The binder covers an exposed strand of a Streptomyces DUF3515 domain-containing protein, along with the loops at either end and part of a nearby helix. All structures and binding changes described here are computed from modelled interfaces, not measured.

Target sequence: MKSSTHRLGRTSAAAALLLSAAVACSPTDGSQAVAVPSPPADIAGYCRALHKELPAKVLEDVARRDTSPESPYTAAWGDPAIVLRCGIDRPAEVADPSLHGAEVNGVGWVVDDRDEDGLRFYSRYREAYVELLVPASYHADAGILVDFAKPVDKSIPKTLDD

Starting minibinder: MDLEDFRLEFYEEEDGSITGVLSDDDGLELIIELSPDGNYVAFPRGNFPFTEEEKELMKRYIREELSELPEEYVREREVLERMLRFLER

This is the structural model for those sequences.
């Protein structure tokens, strides 16, 4: 009888382990580190407008996440992160004749698919340059730009300058 | 080049998307993919940016195709109209 009573006392101590297990179930997705652009005031205004229009999800089910530092010029989705930056300096890619373009719902882009690690998109013929980086694991193509077309078109005026 | 060098092809995909391909024998190509919900993607290929002469020839070819397209080809008509809008920029 003594050994059975001591084992029941040990089972009471297992309650503390249940409390520990609950704490260990914290979400693993933290904020995404993103280098924040420093646009001039008018471009910053367009980028703040774009930020308000950005979707909660892209590719149907890839959810928005926080960026670090927090900024109206950056956004991220998923893990690995799809990363948007608005108000970057003119990217060399927009002048690269070896890269091809795409237009999606009236918004023009340069497509850089040369890197195995993912796709890079840069907006064209708009008052602010928007960069979108899409990791290869999503197996995306220019169709992802459907999710950004209305936000960009609404927020950033067209220009003939490139 | 002239209008006789152009070829227009349409493809329908399982998801209901329609793709239109305008091309010539010299590597000029414009692709429009139209989704069933009205989203589109345009891919200019070959000698891009297109010259003004190339754009005018493509637009003229597309307008002739539109004038001959039966009314029941609504999706094909929309693809051709988007090609025109793209080329008018």
């Amino acid at each position: 009888m003594k050994s059975s009573t001591h084992r029941l006392g040990r089972t009471s101590a297992a309650a503390a382990l249940l409390l520990s297990a609950a704490v260990a179930c914290s979400p693993t997705d933290g904020s995404q580190a993103v280098a924040v652009p420093s646009p001039p005031a008018d471009i910053a205004g367009y980028c703040r407008a774009l930020h308000k229009e950005l979707p909660a999800k892209v590719l149907e089910d890839v959810a928005r996440r926080d960026t670090s530092p927090e900024s109206p010029y950056t956004a991220a989705w998923g893990d690995p992160a799809i990363v948007l930056r608005c108000g970057i300096d003119r990217p060399a890619e927009v002048a690269d004749p070896s890269l091809h373009g795409a237009e999606v719902n009236g918004v023009g882009w340069v497509v850089d698919d040369r890197d195995e690690d993912g796709l890079r998109f840069y907006s064209r013929y708009r008052e602010a340059y928007v960069e979108l980086l899409v990791p290869a694991s999503y197996h995306a193509d220019a169709g992802i730009l459907v999710d950004f077309a209305k936000p960009v078109d609404k927020s950033i005026p067209k220009t003939l300058d490139d | 080049m002239d209008l006789e060098d152009f070829r227009l092809e349409f493809y329908e995909e399982e998801d209901g998307s329609i793709t239109g391909v305008l091309s010539d024998d010299d590597g000029l190509e414009l692709i429009i993919e139209l989704s069933p919900d009205g989203n589109y993607v345009a891919f200019p290929r070959g000698n891009f940016p297109f010259t003004e002469e190339e754009k005018e020839l493509m637009k003229r070819y597309i307008r002739e195709e539109l004038s001959e397209l039966p009314e029941e080809y609504v999706r094909e008509r929309e693809v051709l109209e988007r090609m025109l809008r793209f080329l008018e920029r």

The binder's fourth strand pairs with the target strand, joining binder Tyr40 to target Asn105 and binder Ala42 to target Glu103 through backbone hydrogen bonds. Near the binder's end, Phe86 and Arg89 also meet Glu103. Throughout, residues numbered up to 89 are the binder's, and higher numbers are the target's.

## Trial 1

There is reason to expect that P44G, R45L, F86N and R89H together weaken binding. Gly44 gains a backbone hydrogen bond with target Gly101, and Leu45 rests against His100. However, hydrogen bonds replace both the Phe86 packing and the Arg89 salt bridge at Glu103, and the binder shifts. The starting design remains the current lead.

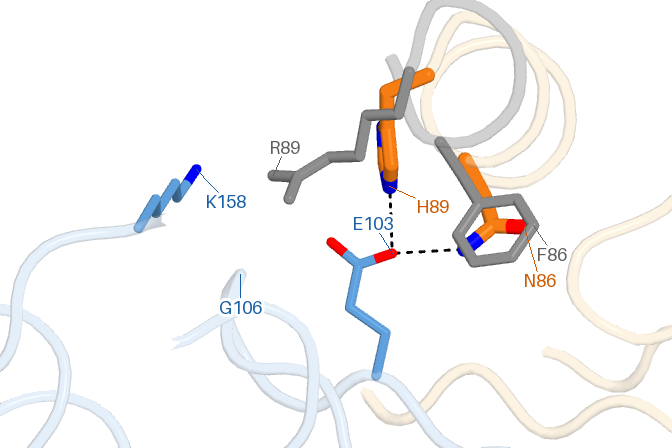
R89H and F86N near target Glu103, Gly106 and Lys158, with old side chains gray, new ones orange and target residues blue. In every panel, a dashed line is a polar contact in that particular model; the text follows the consensus of the predictions, so the two can differ.

## Trial 2

With P44T in place, the binder is predicted to outbind the current lead. Pro44, in the pairing strand, lies against target Gly101 but has no backbone NH to donate. Thr44 forms a backbone hydrogen bond with Gly101 and also bonds to His100, plausibly extending the pairing. The swap is carried forward.

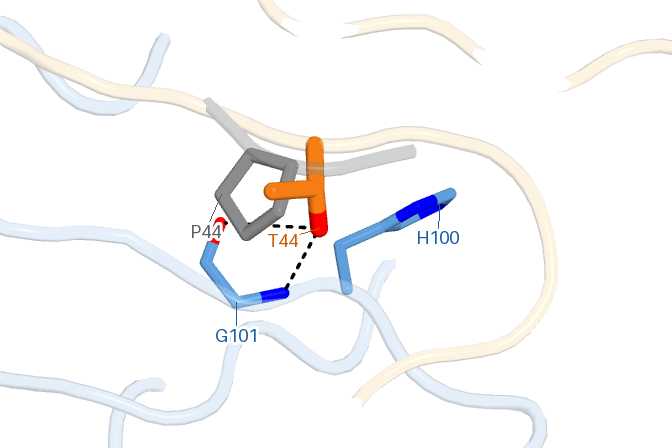
P44T beside target His100 and Gly101, with the old binder laid onto the new pose.

## Trial 3

The F43A variant's predicted engagement with the target fades sharply. The strand's Phe43 ring sits against target His100 and Val111, whereas alanine only grazes Gly101 and Ala102, and the binder moves. A methyl group seems too short to fill this space.

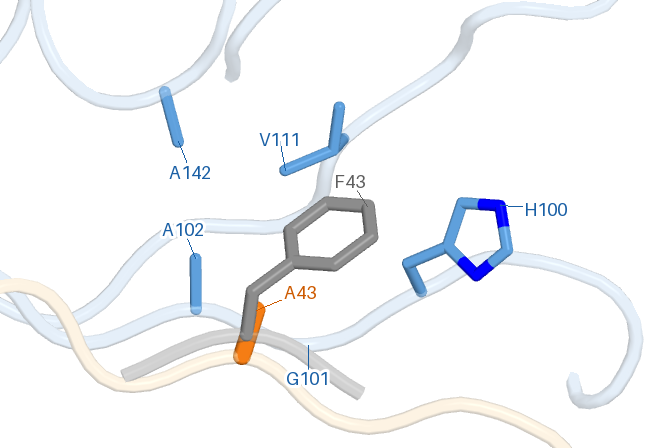
F43A among target His100, Gly101, Ala102, Val111 and Ala142.

## Trial 4

For G38I, N39H, F48M and F86Y, the model expects binding to fall steeply. His39 lacks the hydrogen bond to target Asn105 and the contact with Val146 that Asn39 makes, while loop position 48 loses its backbone bond with Pro97. New bonds from Asn47 in the shifted pose apparently do not compensate.

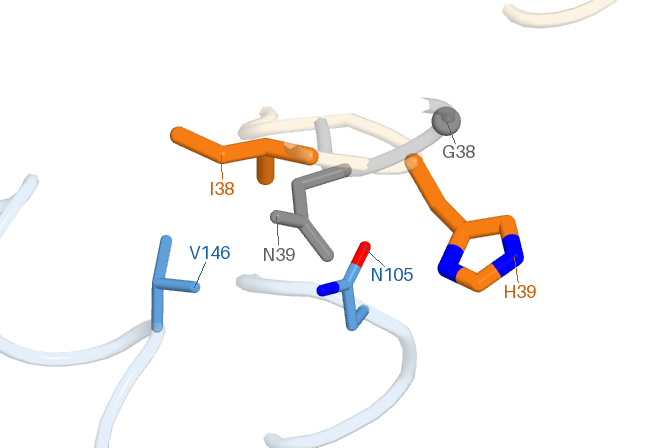
N39H and G38I near target Asn105 and Val146.

## Trial 5

Once N39F, F43S, R45M and F48M are made, the modelled interaction is severely undermined. The binder cannot be placed reliably, so its new contacts are unknown. Phenylalanine cannot reproduce the Asn39 side-chain bond to target Asn105, and serine offers little of Phe43's packing surface; either may contribute.

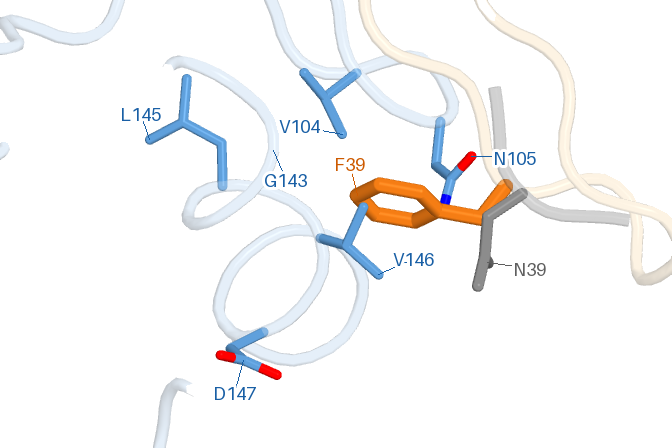
N39F laid onto the earlier pose, near target Val104, Asn105 and Val146.

## Trial 6

V41H, A42S, F43R and R89E are expected to make binding much weaker, and no dependable pose emerges. Polar groups replace Val41 and Phe43, which cover nonpolar target residues including Val104, Ala142 and Val111. Reversing the charge at position 89 could also turn attraction to Glu103 into repulsion.

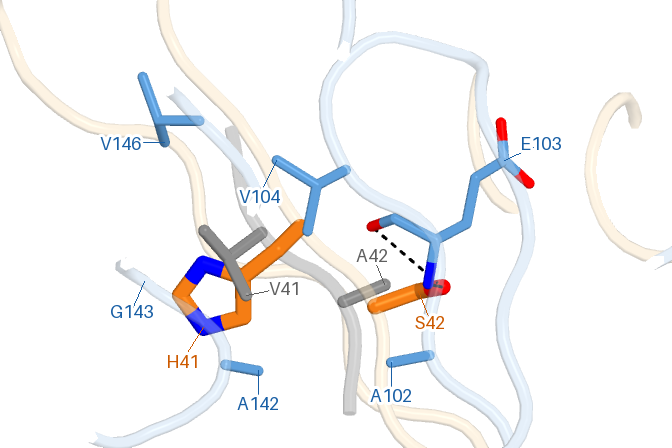
V41H and A42S near target Glu103, Val104 and Ala142.

## Trial 7

With F43N in place, the binder appears in the model to underperform the current lead. The ring's contacts with target His100 and Val111 give way to glancing ones with Gly101, Ala102 and Ala142. Like alanine, asparagine may lack the reach to pack here.

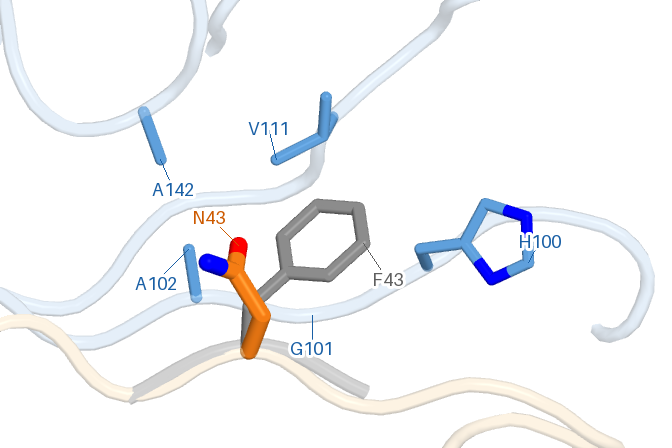
F43N among target His100, Gly101, Ala102, Val111 and Ala142.

## Trial 8

The N39H variant's computed engagement drops greatly. Yet histidine at this strand position, like asparagine, hydrogen-bonds to target Asn105 and touches Val146. Binder Arg89 now lies near the like-charged target Lys158, but the contacts do not clearly explain so large a loss.

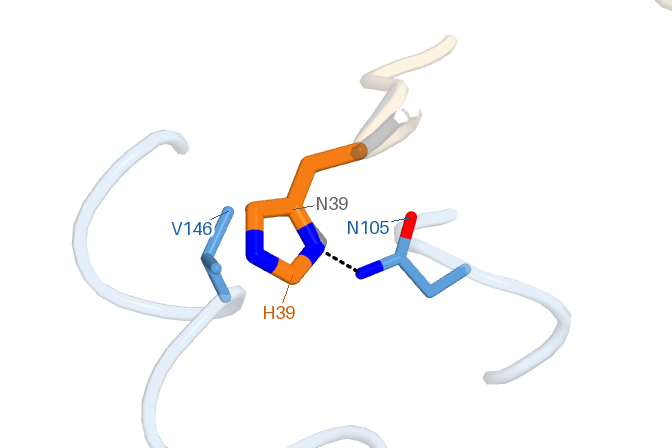
N39H beside target Asn105 and Val146.

## Trial 9

For F48R, the model expects binding to rise substantially. Loop residue Phe48 contacts target Pro97 and Gly101, while Arg48 merely brushes His100, so the benefit may be indirect. Binder Val41 now reaches Gly143 in the target helix, and Phe43 moves from His100 and Val111 to Ala102 and Asp141. This variant becomes the current lead.

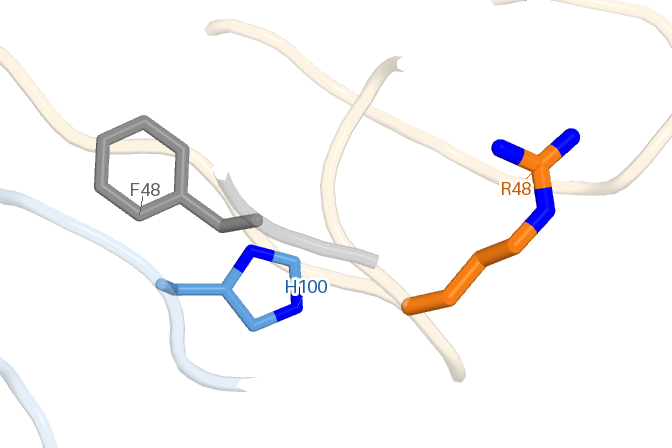
F48R near target His100, with the old binder laid onto the new pose.

## Trial 10

Once A42V is made, the predicted interaction is about that of the current lead. Both residues bond to target Glu103 through the backbone, which may explain why the larger, strand-friendly valine matters little. The swap is not kept here.

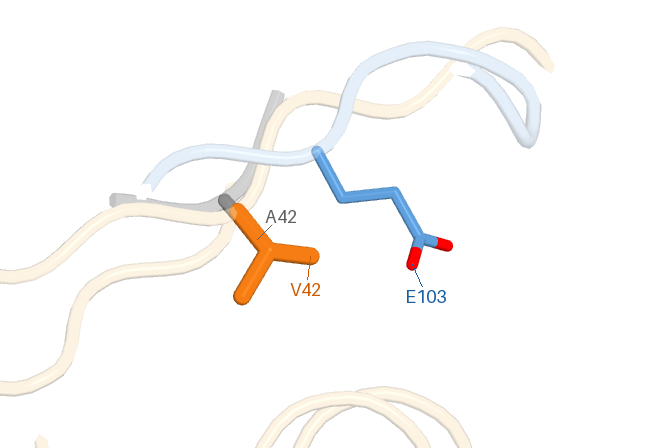
A42V beside target Glu103.

## Trial 11

There is reason to expect that A42V, F43Y, R48K and F86A make binding far weaker. Phe86, on the binder's second helix, covers target Gly101, Ala102 and Glu103; alanine scarcely reaches Glu103. Tyr43 keeps contact with Ala102 but loses Asp141 and Ala142. Reduced packing at both positions is a plausible cause.

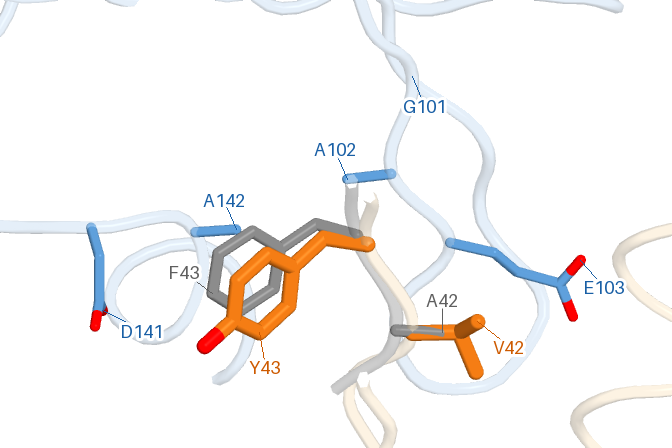
F43Y and A42V near target Ala102, Glu103, Asp141 and Ala142.

## Trial 12

With Y40F, T44N, G46A and R89K in place, the binder is predicted to fall far short of the current lead. Without the tyrosine hydroxyl, position 40 loses hydrogen bonds to target Glu103 and Gly106. Positions 44 and 46 lose theirs to His100, and Lys89 does not maintain the salt bridge. The pose shifts, with Asn47 finding new backbone partners.

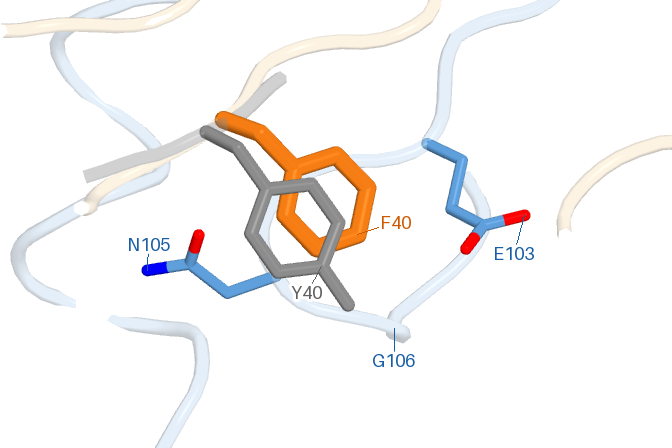
Y40F near target Glu103, Asn105 and Gly106, with the old binder laid onto the new pose.

## Trial 13

The F43Y, T44F, R45K and F86Y variant's modelled engagement fades markedly. Phe44 retains backbone pairing with target Gly101, but the bonds from positions 44 and 46 to His100 disappear. Tyr86 covers only Glu103. Added bulk may disturb the fit along the target loop, though no single swap is isolated.

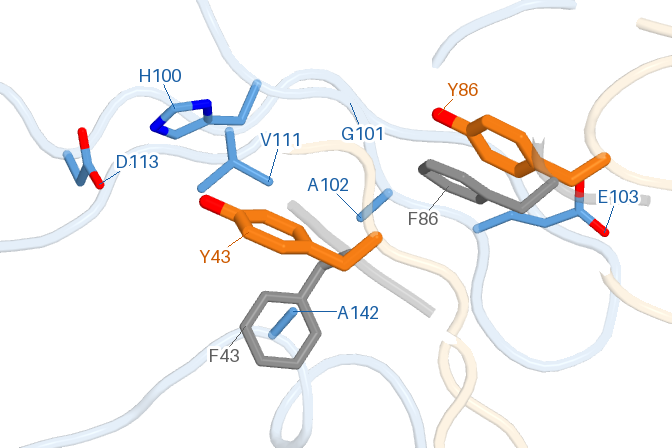
F43Y and F86Y near target His100, Ala102, Glu103 and Val111.

## Trial 14

For Y40H, T44D, F86L and R89K, the model expects binding to fall sharply and gives no trustworthy placement. Tyr40, Phe86 and Arg89, which all surround target Glu103, change at once, as does Thr44 beside His100. Their separate effects cannot be told apart.

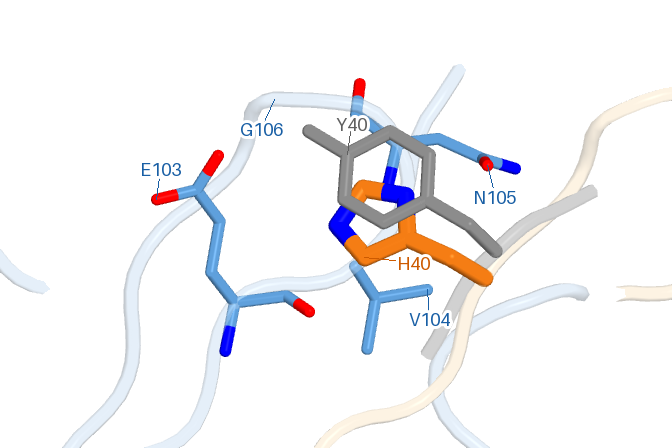
Y40H laid onto the earlier pose, near target Glu103, Asn105 and Gly106.

## Trial 15

Once G46I is made, the predicted interaction is greatly undermined, leaving the pose uncertain. Gly46 sits just past the pairing strand and bonds through its backbone to target His100. A branched side chain may crowd this junction or prevent a backbone shape that glycine readily adopts.

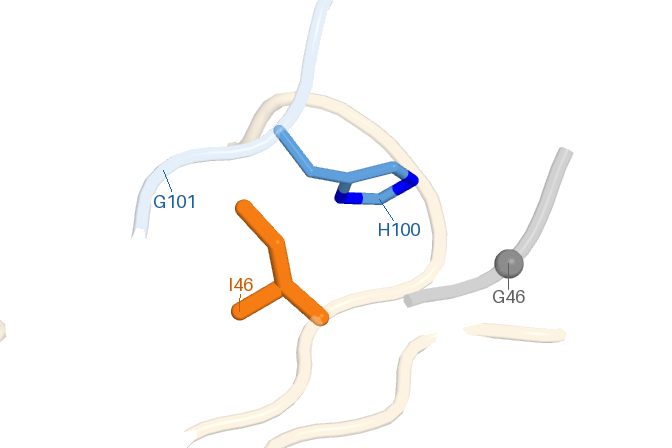
G46I laid onto the earlier pose, beside target His100 and Gly101.

## Trial 16

L3I is expected to make binding neither stronger nor weaker. This loop position has no lasting contact with the target before or after, and the two side chains are chemically similar. The current lead stands.

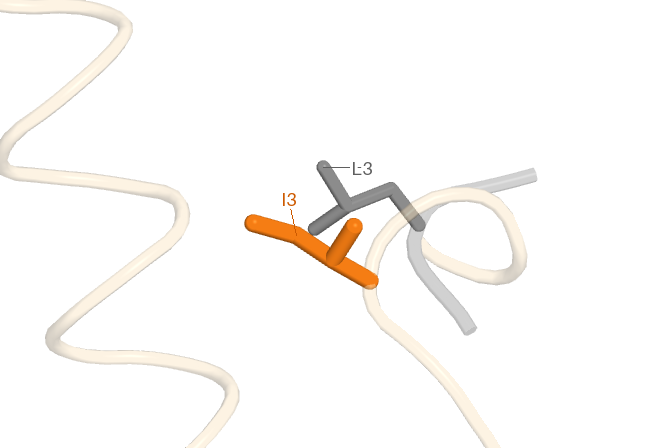
L3I, with no target residue close enough to draw.

## Trial 17

With I32A, A42V, F43Q and R89Q in place, the binder is predicted to outbind the current lead. In a shifted pose, Gln43 keeps contact with target Ala102 but not Asp141 or Ala142, and Gln89 replaces the Glu103 salt bridge with a hydrogen bond. Val42 preserves backbone pairing, while position 32, on the third strand, has no steady target contact. These contacts do not explain the gain. All four swaps are kept.

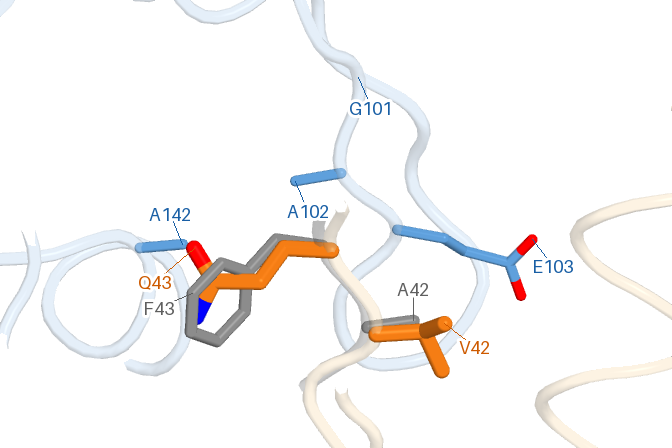
F43Q and A42V near target Ala102, Glu103 and Ala142, with the old binder laid onto the new pose.

## Final design

The best design carries I32A, A42V, F43Q, P44T, F48R and R89Q. It is predicted to bind far better than the start, with a confidently modelled interface.

Final sequence: MDLEDFRLEFYEEEDGSITGVLSDDDGLELIAELSPDGNYVVQTRGNRPFTEEEKELMKRYIREELSELPEEYVREREVLERMLRFLEQ

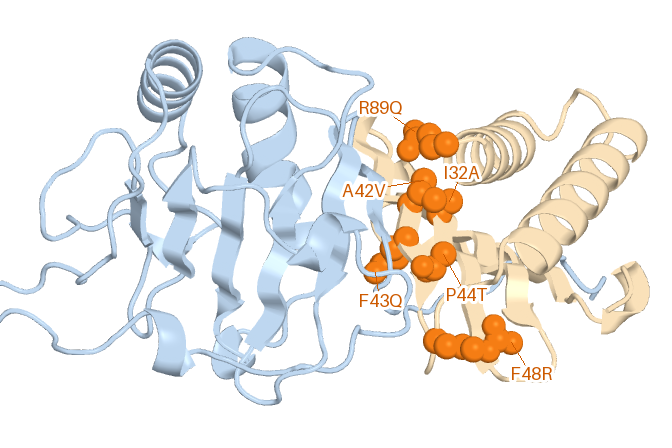
The final complex, with the target pale blue, the binder pale orange and side chains that differ from the start as orange spheres.

## What the target wants

The predictions favor a binder strand that pairs with the target backbone from Gly101 to Asn105. At one end, Thr44 and Gly46 supply compact hydrogen-bonding partners for target His100. At the other, the Asn39 amide meets Asn105, and the Tyr40 hydroxyl reaches Glu103 and Gly106. Nonpolar Val41 covers target Val104 and Ala142, while the Phe86 ring lies across the target strand.

Position 42 accepts alanine or valine, and arginine is favored over phenylalanine at 48. Position 43 seems to need enough length to pack, and 89 a side chain that bonds to Glu103. Phenylalanine and arginine serve these respective roles, as does glutamine at both in the final combination.

The clearest things to avoid are histidine at 39, short side chains at 43, proline at 44 and isoleucine at 46. Replacing Tyr40, Val41 or Phe86 is also disfavored, although that evidence comes only from combined swaps.